Side-chain changes in an antibody Fv designed against KhpA

A glutamine in a short loop, flanked by an arginine and a glycine, was the most distinctive residue of the site on KhpA, an RNA-binding protein from Bacilli.

Target sequence: MQKDVKELVLTIVKPLVTQPDEVSLELIEGEEFMEYHLKVAEGDIGRIIGRQGRIIQAIRTVVYFVPVEGKKVRLLVDQ

Starting Fv: VH: QVQLVQSGAEVKKPGASVKVSCKAFGYTFTSYNIHWVRQAPGQGLEWVGWIIPRSGDTNYAQKFQGRVTMTRDTSISTAYMELSRLRSDDTAVYYCARFDQQFNYLDIWGQGTMVTVSS VL: DIQMTQSPSSVSASVGDRVTIACRASESIIKYLNWYQQRPGKAPQLLIYAADTLQSGVPSRFSGSGSGTDFTLTINSLQPEDFATYYCQQNFGESATFGGGTKLEIK

Structure prediction before any mutation:
């Protein structure tokens, strides 16, 4: 389940960026959330966020439907 | 500290134009978007439009199309809103606000600029 | 543009009361709904984002809920400093529209 979240995020993000080899995802367990920290090349940050945040909104909408046990998922783009 | 500082109050006659400035401090101006929101006396918040400082792209509320122009000067970290053909019902406080496109919210607001349109 | 309807337009309450403010969107905005507090004579301040997530520094007596078209802001145990106007705002579309506001008056 949590591995499914990581795999889904990477599968969505890598085709969207210009430097897919620079994409990484760090999982950090917080008190309320399992935080997935997405890192992309600096020049790709804008592509992942999109105008007015529409791309990252769409990614979160899909990712947050993955059924998980335990803490809720939060996807963050590291800047 | 992170803040937005706006130009001072303006008094205008109907038919004139006004240009309000909004200078950013304490953050990378081109990394966030700027929204403009107005509030007529005793009334609610009304969205005017946004600008993307990096590209200059804009989007305006339909009621302001053809009367509003939003620009920016990235060399001085400043956004501008110009409203033309002013009417008495344009009397309002005009706010600029920083939009964080990662989290989709307006987190830093300017102090507001009162624009009074009177004959 | 997506229409945002707030109710009630005003409410009178006493310190310690629980107050609930409703916001309805004209089409689904999923959870892309923010709440702002505006004290008299001040610029608005972000209170809640993503329908239910408190902004840093916001007291835990504030909470948000809802998804789709129907959203609620709740203040549990109203304090004197909560006397303000509250606005919902959608950030789902290319525009950003506000509700009409709810003025909270303390009896």
């Amino acid at each position: 389940m949590q591995k499914d979240v990581k795999e889904l995020v990477l599968t969505i993000v890598k085709p969207l960026v210009t430097q897919p080899d620079e994409v990484s995802l760090e999982l950090i367990e917080g008190e309320e959330f399992m935080e997935y920290h997405l890192k992309v090349a600096e020049g790709d940050i804008g592509r992942i966020i999109g105008r007015q945040g529409r791309i990252i909104q769409a990614i979160r909408t899909v990712v947050y439907f993955v059924p998980v046990e335990g803490k809720k998922v939060r996807l963050l783009v590291d800047q | 500290q992170v803040q937005l500082v706006q130009s001072g109050a303006e008094v205008k006659k109907p038919g004139a134009s006004v240009k309000v400035s909004c200078k950013a401090f304490g953050y990378t101006f081109t990394s966030y978007n700027i929204h403009w929101v107005r509030q007529a006396p005793g009334q609610g918040l009304e969205w005017v439009g946004w600008i993307i400082p990096r590209s200059g792209d804009t989007n305006y509320a339909q009621k302001f199309q053809g009367r509003v122009t939003m620009t920016r000067d990235t060399s001085i970290s400043t956004a501008y809103m110009e409203l033309s053909r002013l009417r008495s019902d344009d009397t309002a406080v005009y706010y600029c606000a920083r939009f964080d496109q990662q989290f989709n919210y307006l987190d830093i607001w300017g102090q507001g600029t009162m624009v009074t349109v009177s004959s | 543009d997506i229409q945002m309807t707030q109710s009630p337009s005003s409410v009178s309450a006493s310190v310690g009361d629980r107050v609930t403010i409703a916001c309805r969107a004209s089409e689904s905005i999923i959870k892309y709904l923010n709440w702002y507090q505006q004290r008299p004579g001040k610029a608005p301040q972000l209170l809640i984002y993503a329908a239910d997530t408190l902004q840093s520094g916001v007291p835990s007596r504030f909470s948000g809920s809802g998804s789709g078209t129907d959203f609620t802001l709740t203040i549990n145990s109203l304090q004197p400093e909560d006397f303000a106007t509250y606005y919902c705002q959608q950030n789902f579309g290319e525009s950003a529209t506000f509700g009409g506001g709810t003025k909270l008056e303390i009896k």

All structures, and all judgments of whether a change strengthened, weakened or preserved binding, were computed rather than measured. Numbering ran sequentially along each chain, and residues given without a chain belong to the target.

At the start, that glutamine, Q52, was surrounded by heavy-chain N33, H35, W50, F99, Q101 and N104. CDR-H3 also reached the strand bearing L76 and V77, while the light chain met R51 and the helix bearing R54, Q57 and T61.

The first trial made heavy-chain Q102I in CDR-H3. The glutamine had hydrogen-bonded to R60 and the backbone of V77, and rested against V77. The change was predicted to hurt binding severely. No reliable pose emerged, but isoleucine's inability to form side-chain hydrogen bonds was a plausible cause.

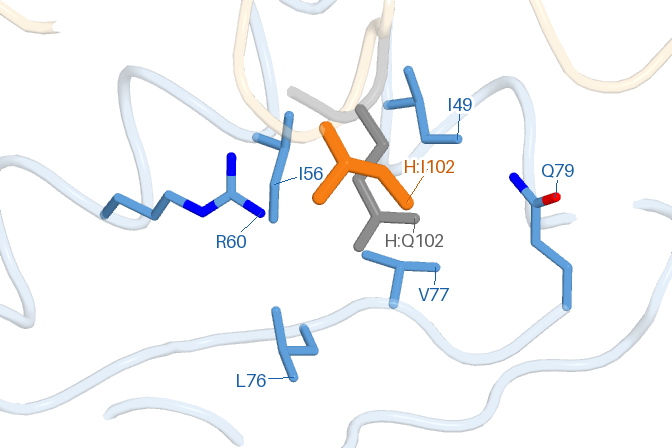
Heavy-chain Q102I is shown near R60, L76 and V77, with the old side chain gray, the new one orange and target residues blue. Each close-up shows one of several predicted models, with close polar atoms joined by dashes; only those that persist from model to model count as bonds in the text.

The second trial changed the same glutamine, as heavy-chain Q102N, together with light-chain E94D in CDR-L3, where glutamate had formed a salt bridge with R51. The variant behaved in the model as a binder roughly equivalent to the starting design, which was retained. Asparagine kept the bonds to R60 and V77, and aspartate paired with both R51 and R54, while contacts around Q52 were variously gained and lost. Both shorter side chains apparently preserved the relevant chemistry.

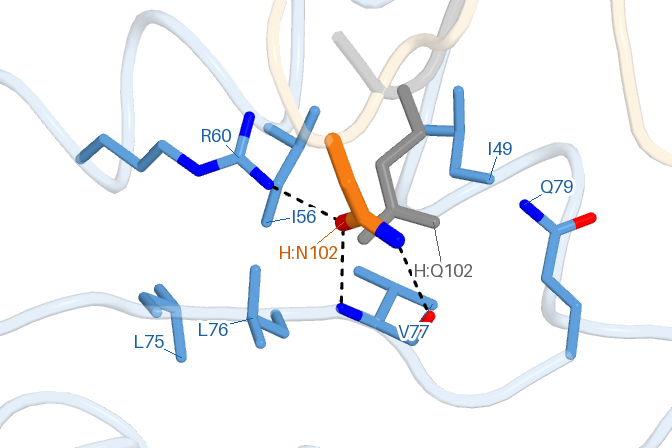
Heavy-chain Q102N is shown with R60, L76 and V77.

The third trial combined light-chain E94D, again at the partner of R51, with light-chain I30L in CDR-L1, where isoleucine had grazed T61. By the model's reckoning, this was about as good a binder as the starting design, and it was not kept. Leucine made no lasting contact, and aspartate paired with R54 instead of R51, probably an even exchange.

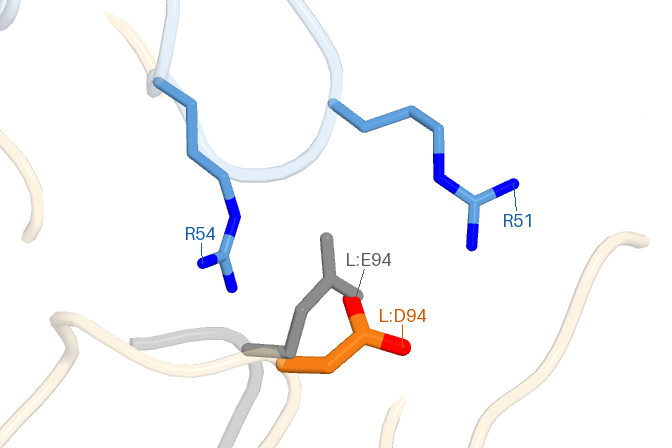
Light-chain E94D is shown with R51 and R54.

The fourth trial made heavy-chain D57I in CDR-H2, where aspartate had only brushed R51. Carrying this change, the Fv was expected to attach less firmly. Its placement was uncertain, although removing a negative charge near the arginine may have cost some attraction.

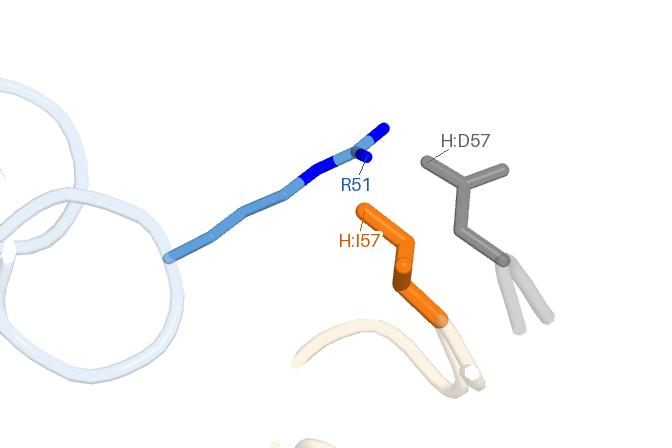
Heavy-chain D57I is shown beside R51.

The fifth trial made heavy-chain Q101E in CDR-H3, where glutamine had lain against I49 and Q52. The change was predicted to be about neutral for binding and was set aside. Glutamate stayed against Q52 and hydrogen-bonded to its backbone but left I49, so gains and losses may have cancelled.

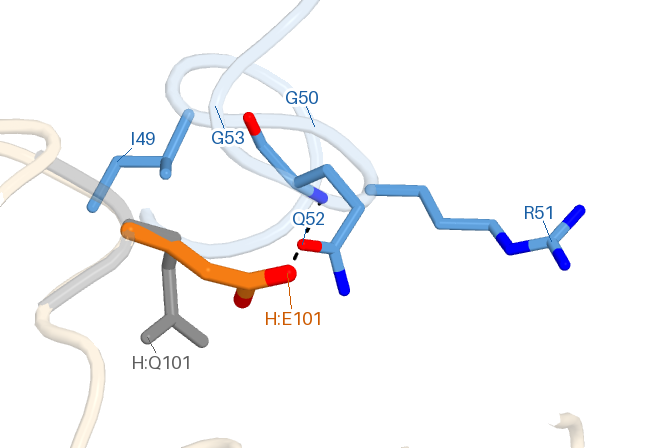
Heavy-chain Q101E is shown with I49 and Q52.

The sixth trial paired heavy-chain Q101F, at that same contact with I49 and Q52, with heavy-chain N59L in CDR-H2, where asparagine had made no stable contact. The variant behaved as an improved binder in the model and became the best design so far. Phenylalanine lay against I49 and Q79, and its backbone hydrogen-bonded to R60, while leucine remained unengaged. Hydrophobic packing by the ring was a plausible contribution, but neither change was tested alone.

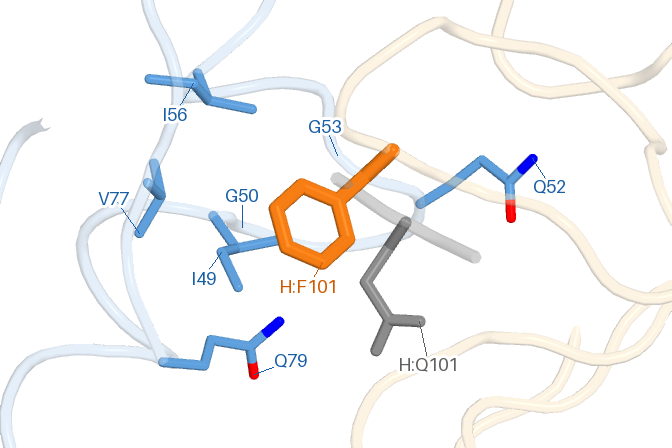
Heavy-chain Q101F is shown with I49, Q52 and Q79.

The seventh trial made light-chain Y49P, at a framework tyrosine that had hydrogen-bonded to R74. By the model's reckoning, the variant was a weaker binder than the best design so far. Proline held no contact with the target and, besides forfeiting the bond, may have strained the framework backbone.

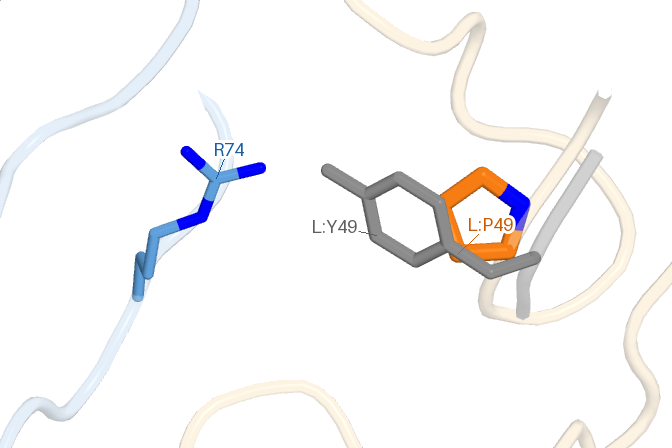
Light-chain Y49P is shown beside R74.

The eighth trial made heavy-chain I52W in CDR-H2, where isoleucine had rested on R51. With this change, the Fv was predicted to attach far more firmly, and it became the best design so far. Tryptophan spread across G46, I49, G50 and R51. Glycines leave the backbone exposed, which probably suited a broad, flat ring. Heavy-chain R54 also gained contact with I45 and a salt bridge to E42, and heavy-chain S31 bonded to Q79, although the bond from light-chain Y49 to R74 was among the contacts lost.

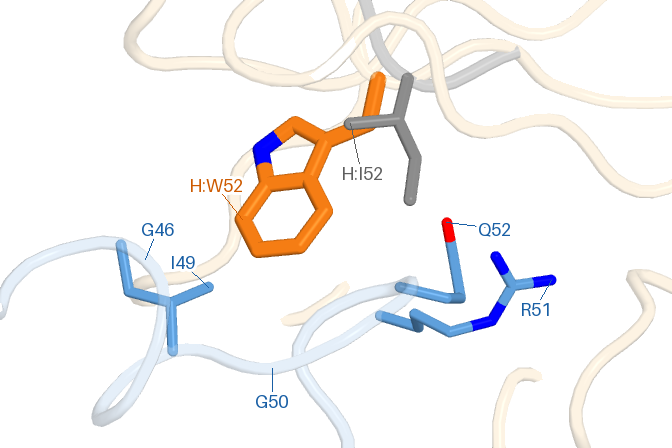
Heavy-chain I52W is shown with G46, I49, G50 and R51.

The ninth trial made heavy-chain F101L. The phenylalanine now touched I49, Q52 and G53, with its backbone bonded to R60. The change was computed to hurt binding greatly. Leucine kept these contacts except for G53, and heavy-chain S31 lost its backbone bond to Q79. Such modest differences did not fully explain the drop, but the result suggested that hydrophobicity alone could not replace the ring.

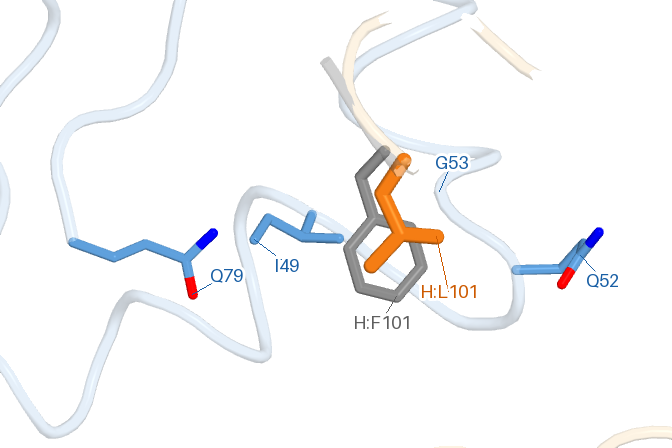
Heavy-chain F101L is shown with I49, Q52 and G53.

The tenth trial made heavy-chain F99S in CDR-H3, where phenylalanine had pressed against Q52. The variant behaved in the model as a badly compromised binder. No dependable pose was obtained, but the small, polar serine may have left a gap in the enclosure around Q52.

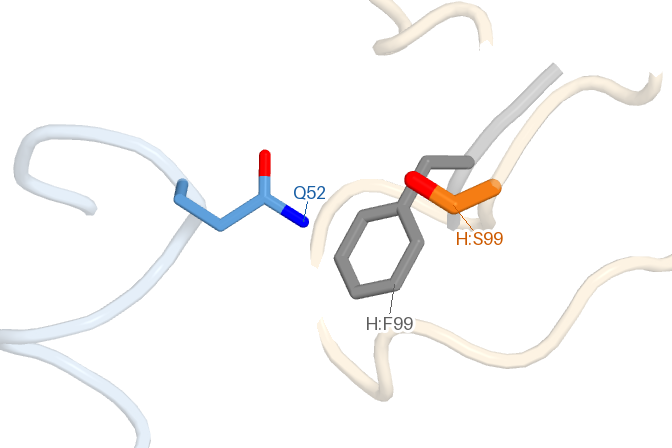
Heavy-chain F99S is shown beside Q52.

The eleventh trial made heavy-chain Q102N alone. The glutamine had hydrogen-bonded to R60 and the V77 backbone while touching L76 and V77. By the model's reckoning, this variant was a stronger binder, and it was carried forward. Asparagine kept the bonds and the L76 contact, and light-chain Y49 regained its bond to R74. The shorter amide may have fitted the remodelled interface better, since it had brought no gain in the starting design alongside light-chain E94D.

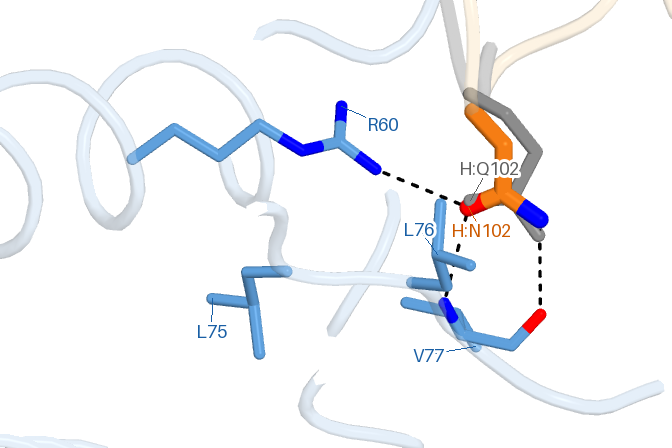
Heavy-chain Q102N is shown with R60, L75, L76 and V77.

The twelfth trial combined heavy-chain L59W and heavy-chain F99Y. The leucine had skimmed R51, and the phenylalanine had lain against Q52. Carrying both changes, the Fv was expected to attach less firmly than the best design so far. Each new residue kept its predecessor's contact, and contacts with R51 and R54 were added elsewhere. The contacts therefore did not explain the decline, nor could it be assigned to either change.

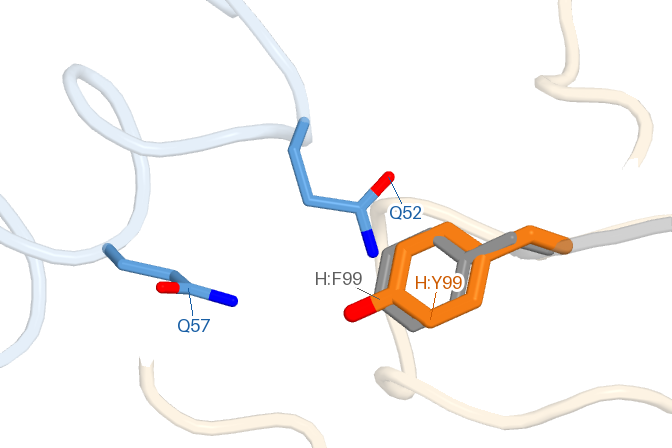
Heavy-chain F99Y is shown with Q52 and Q57.

The thirteenth trial made heavy-chain D57R, at an aspartate that by now formed a salt bridge with R51. The change was predicted to hurt binding severely. The new arginine lay against R51, probably replacing attraction with repulsion. Together with the earlier isoleucine result, this pointed to a preference for negative charge here.

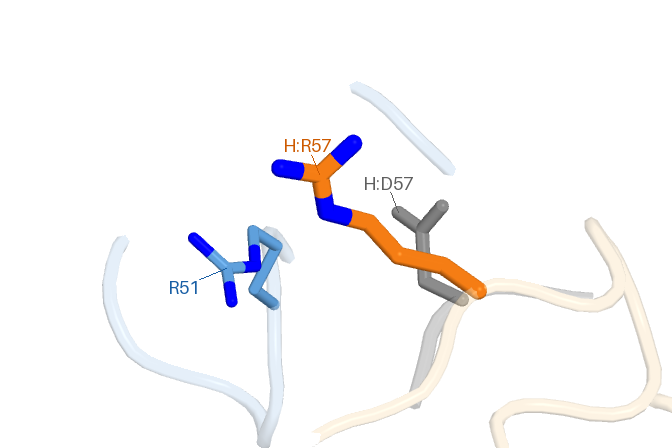
Heavy-chain D57R is shown beside R51.

The fourteenth trial made heavy-chain W52F, at the tryptophan covering G46, I49, G50 and R51. In the model, the variant behaved as a much poorer binder than the best design so far. Phenylalanine made no persistent contact, suggesting that this patch called for the reach of the larger ring.

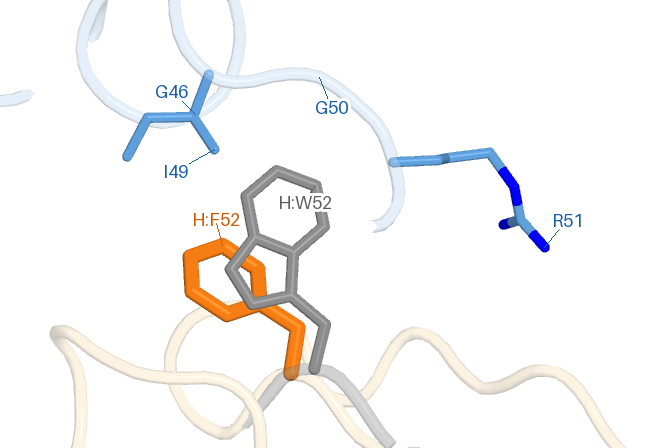
Heavy-chain W52F is shown with G46, I49, G50 and R51.

The fifteenth trial made light-chain E94T, where glutamate had paired with R51 and leaned on R54. By the model's reckoning, the variant was about as good a binder as the best design so far, and it was not adopted. Threonine kept the R54 contact without the salt bridge, and light-chain Y32 gained a hydrogen bond to T61. The charge may have been dispensable because heavy-chain D57 also paired with R51.

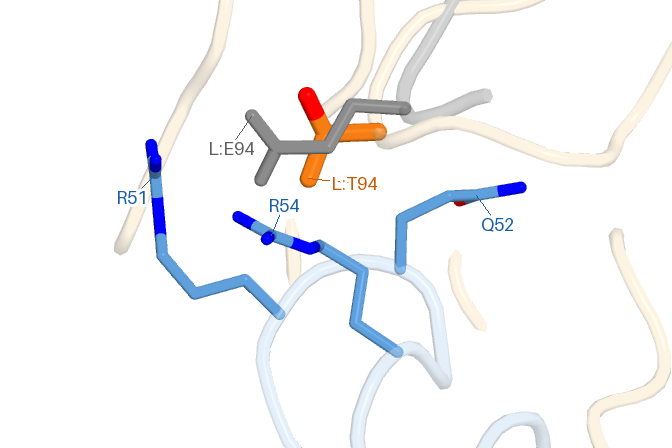
Light-chain E94T is shown with R51, Q52 and R54.

The best design overall came from the eleventh trial and carried heavy-chain I52W, N59L, Q101F and Q102N, with the light chain unchanged. It was predicted to bind far better than the starting design, and its interface was modelled with confidence.

Final Fv: VH: QVQLVQSGAEVKKPGASVKVSCKAFGYTFTSYNIHWVRQAPGQGLEWVGWIWPRSGDTLYAQKFQGRVTMTRDTSISTAYMELSRLRSDDTAVYYCARFDFNFNYLDIWGQGTMVTVSS VL: DIQMTQSPSSVSASVGDRVTIACRASESIIKYLNWYQQRPGKAPQLLIYAADTLQSGVPSRFSGSGSGTDFTLTINSLQPEDFATYYCQQNFGESATFGGGTKLEIK

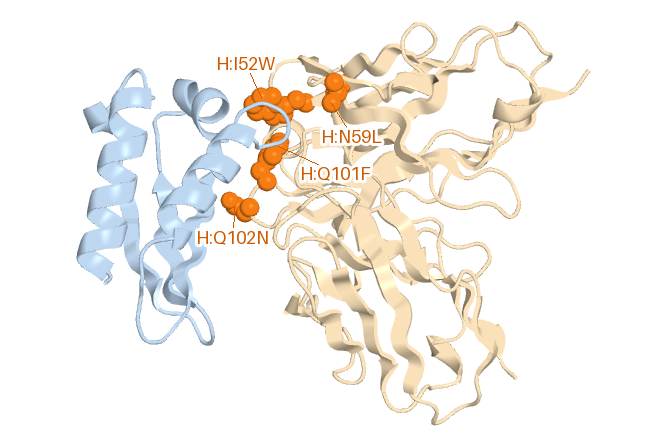
The final complex is shown with the target pale blue, the Fv pale orange and the side chains that differ from the start as orange spheres.

The predictions favored a binder that surrounded the Q52 loop with well-fitted aromatic side chains: tryptophan at heavy-chain position 52 over G46, I49, G50 and R51, phenylalanine at heavy-chain 99 against Q52, and phenylalanine at heavy-chain 101 against I49, Q52 and G53. Around this core, they favored aspartate at heavy-chain 57 facing R51, an amide at heavy-chain 102 (asparagine in the final setting) bonding to R60 and the V77 backbone, and tyrosine at light-chain 49 beside R74. Light-chain position 94 was more tolerant. They disfavored shrinking the core aromatics, placing a hydrophobic or positive side chain at heavy-chain 57, replacing the amide at heavy-chain 102 with isoleucine, and putting proline at light-chain 49.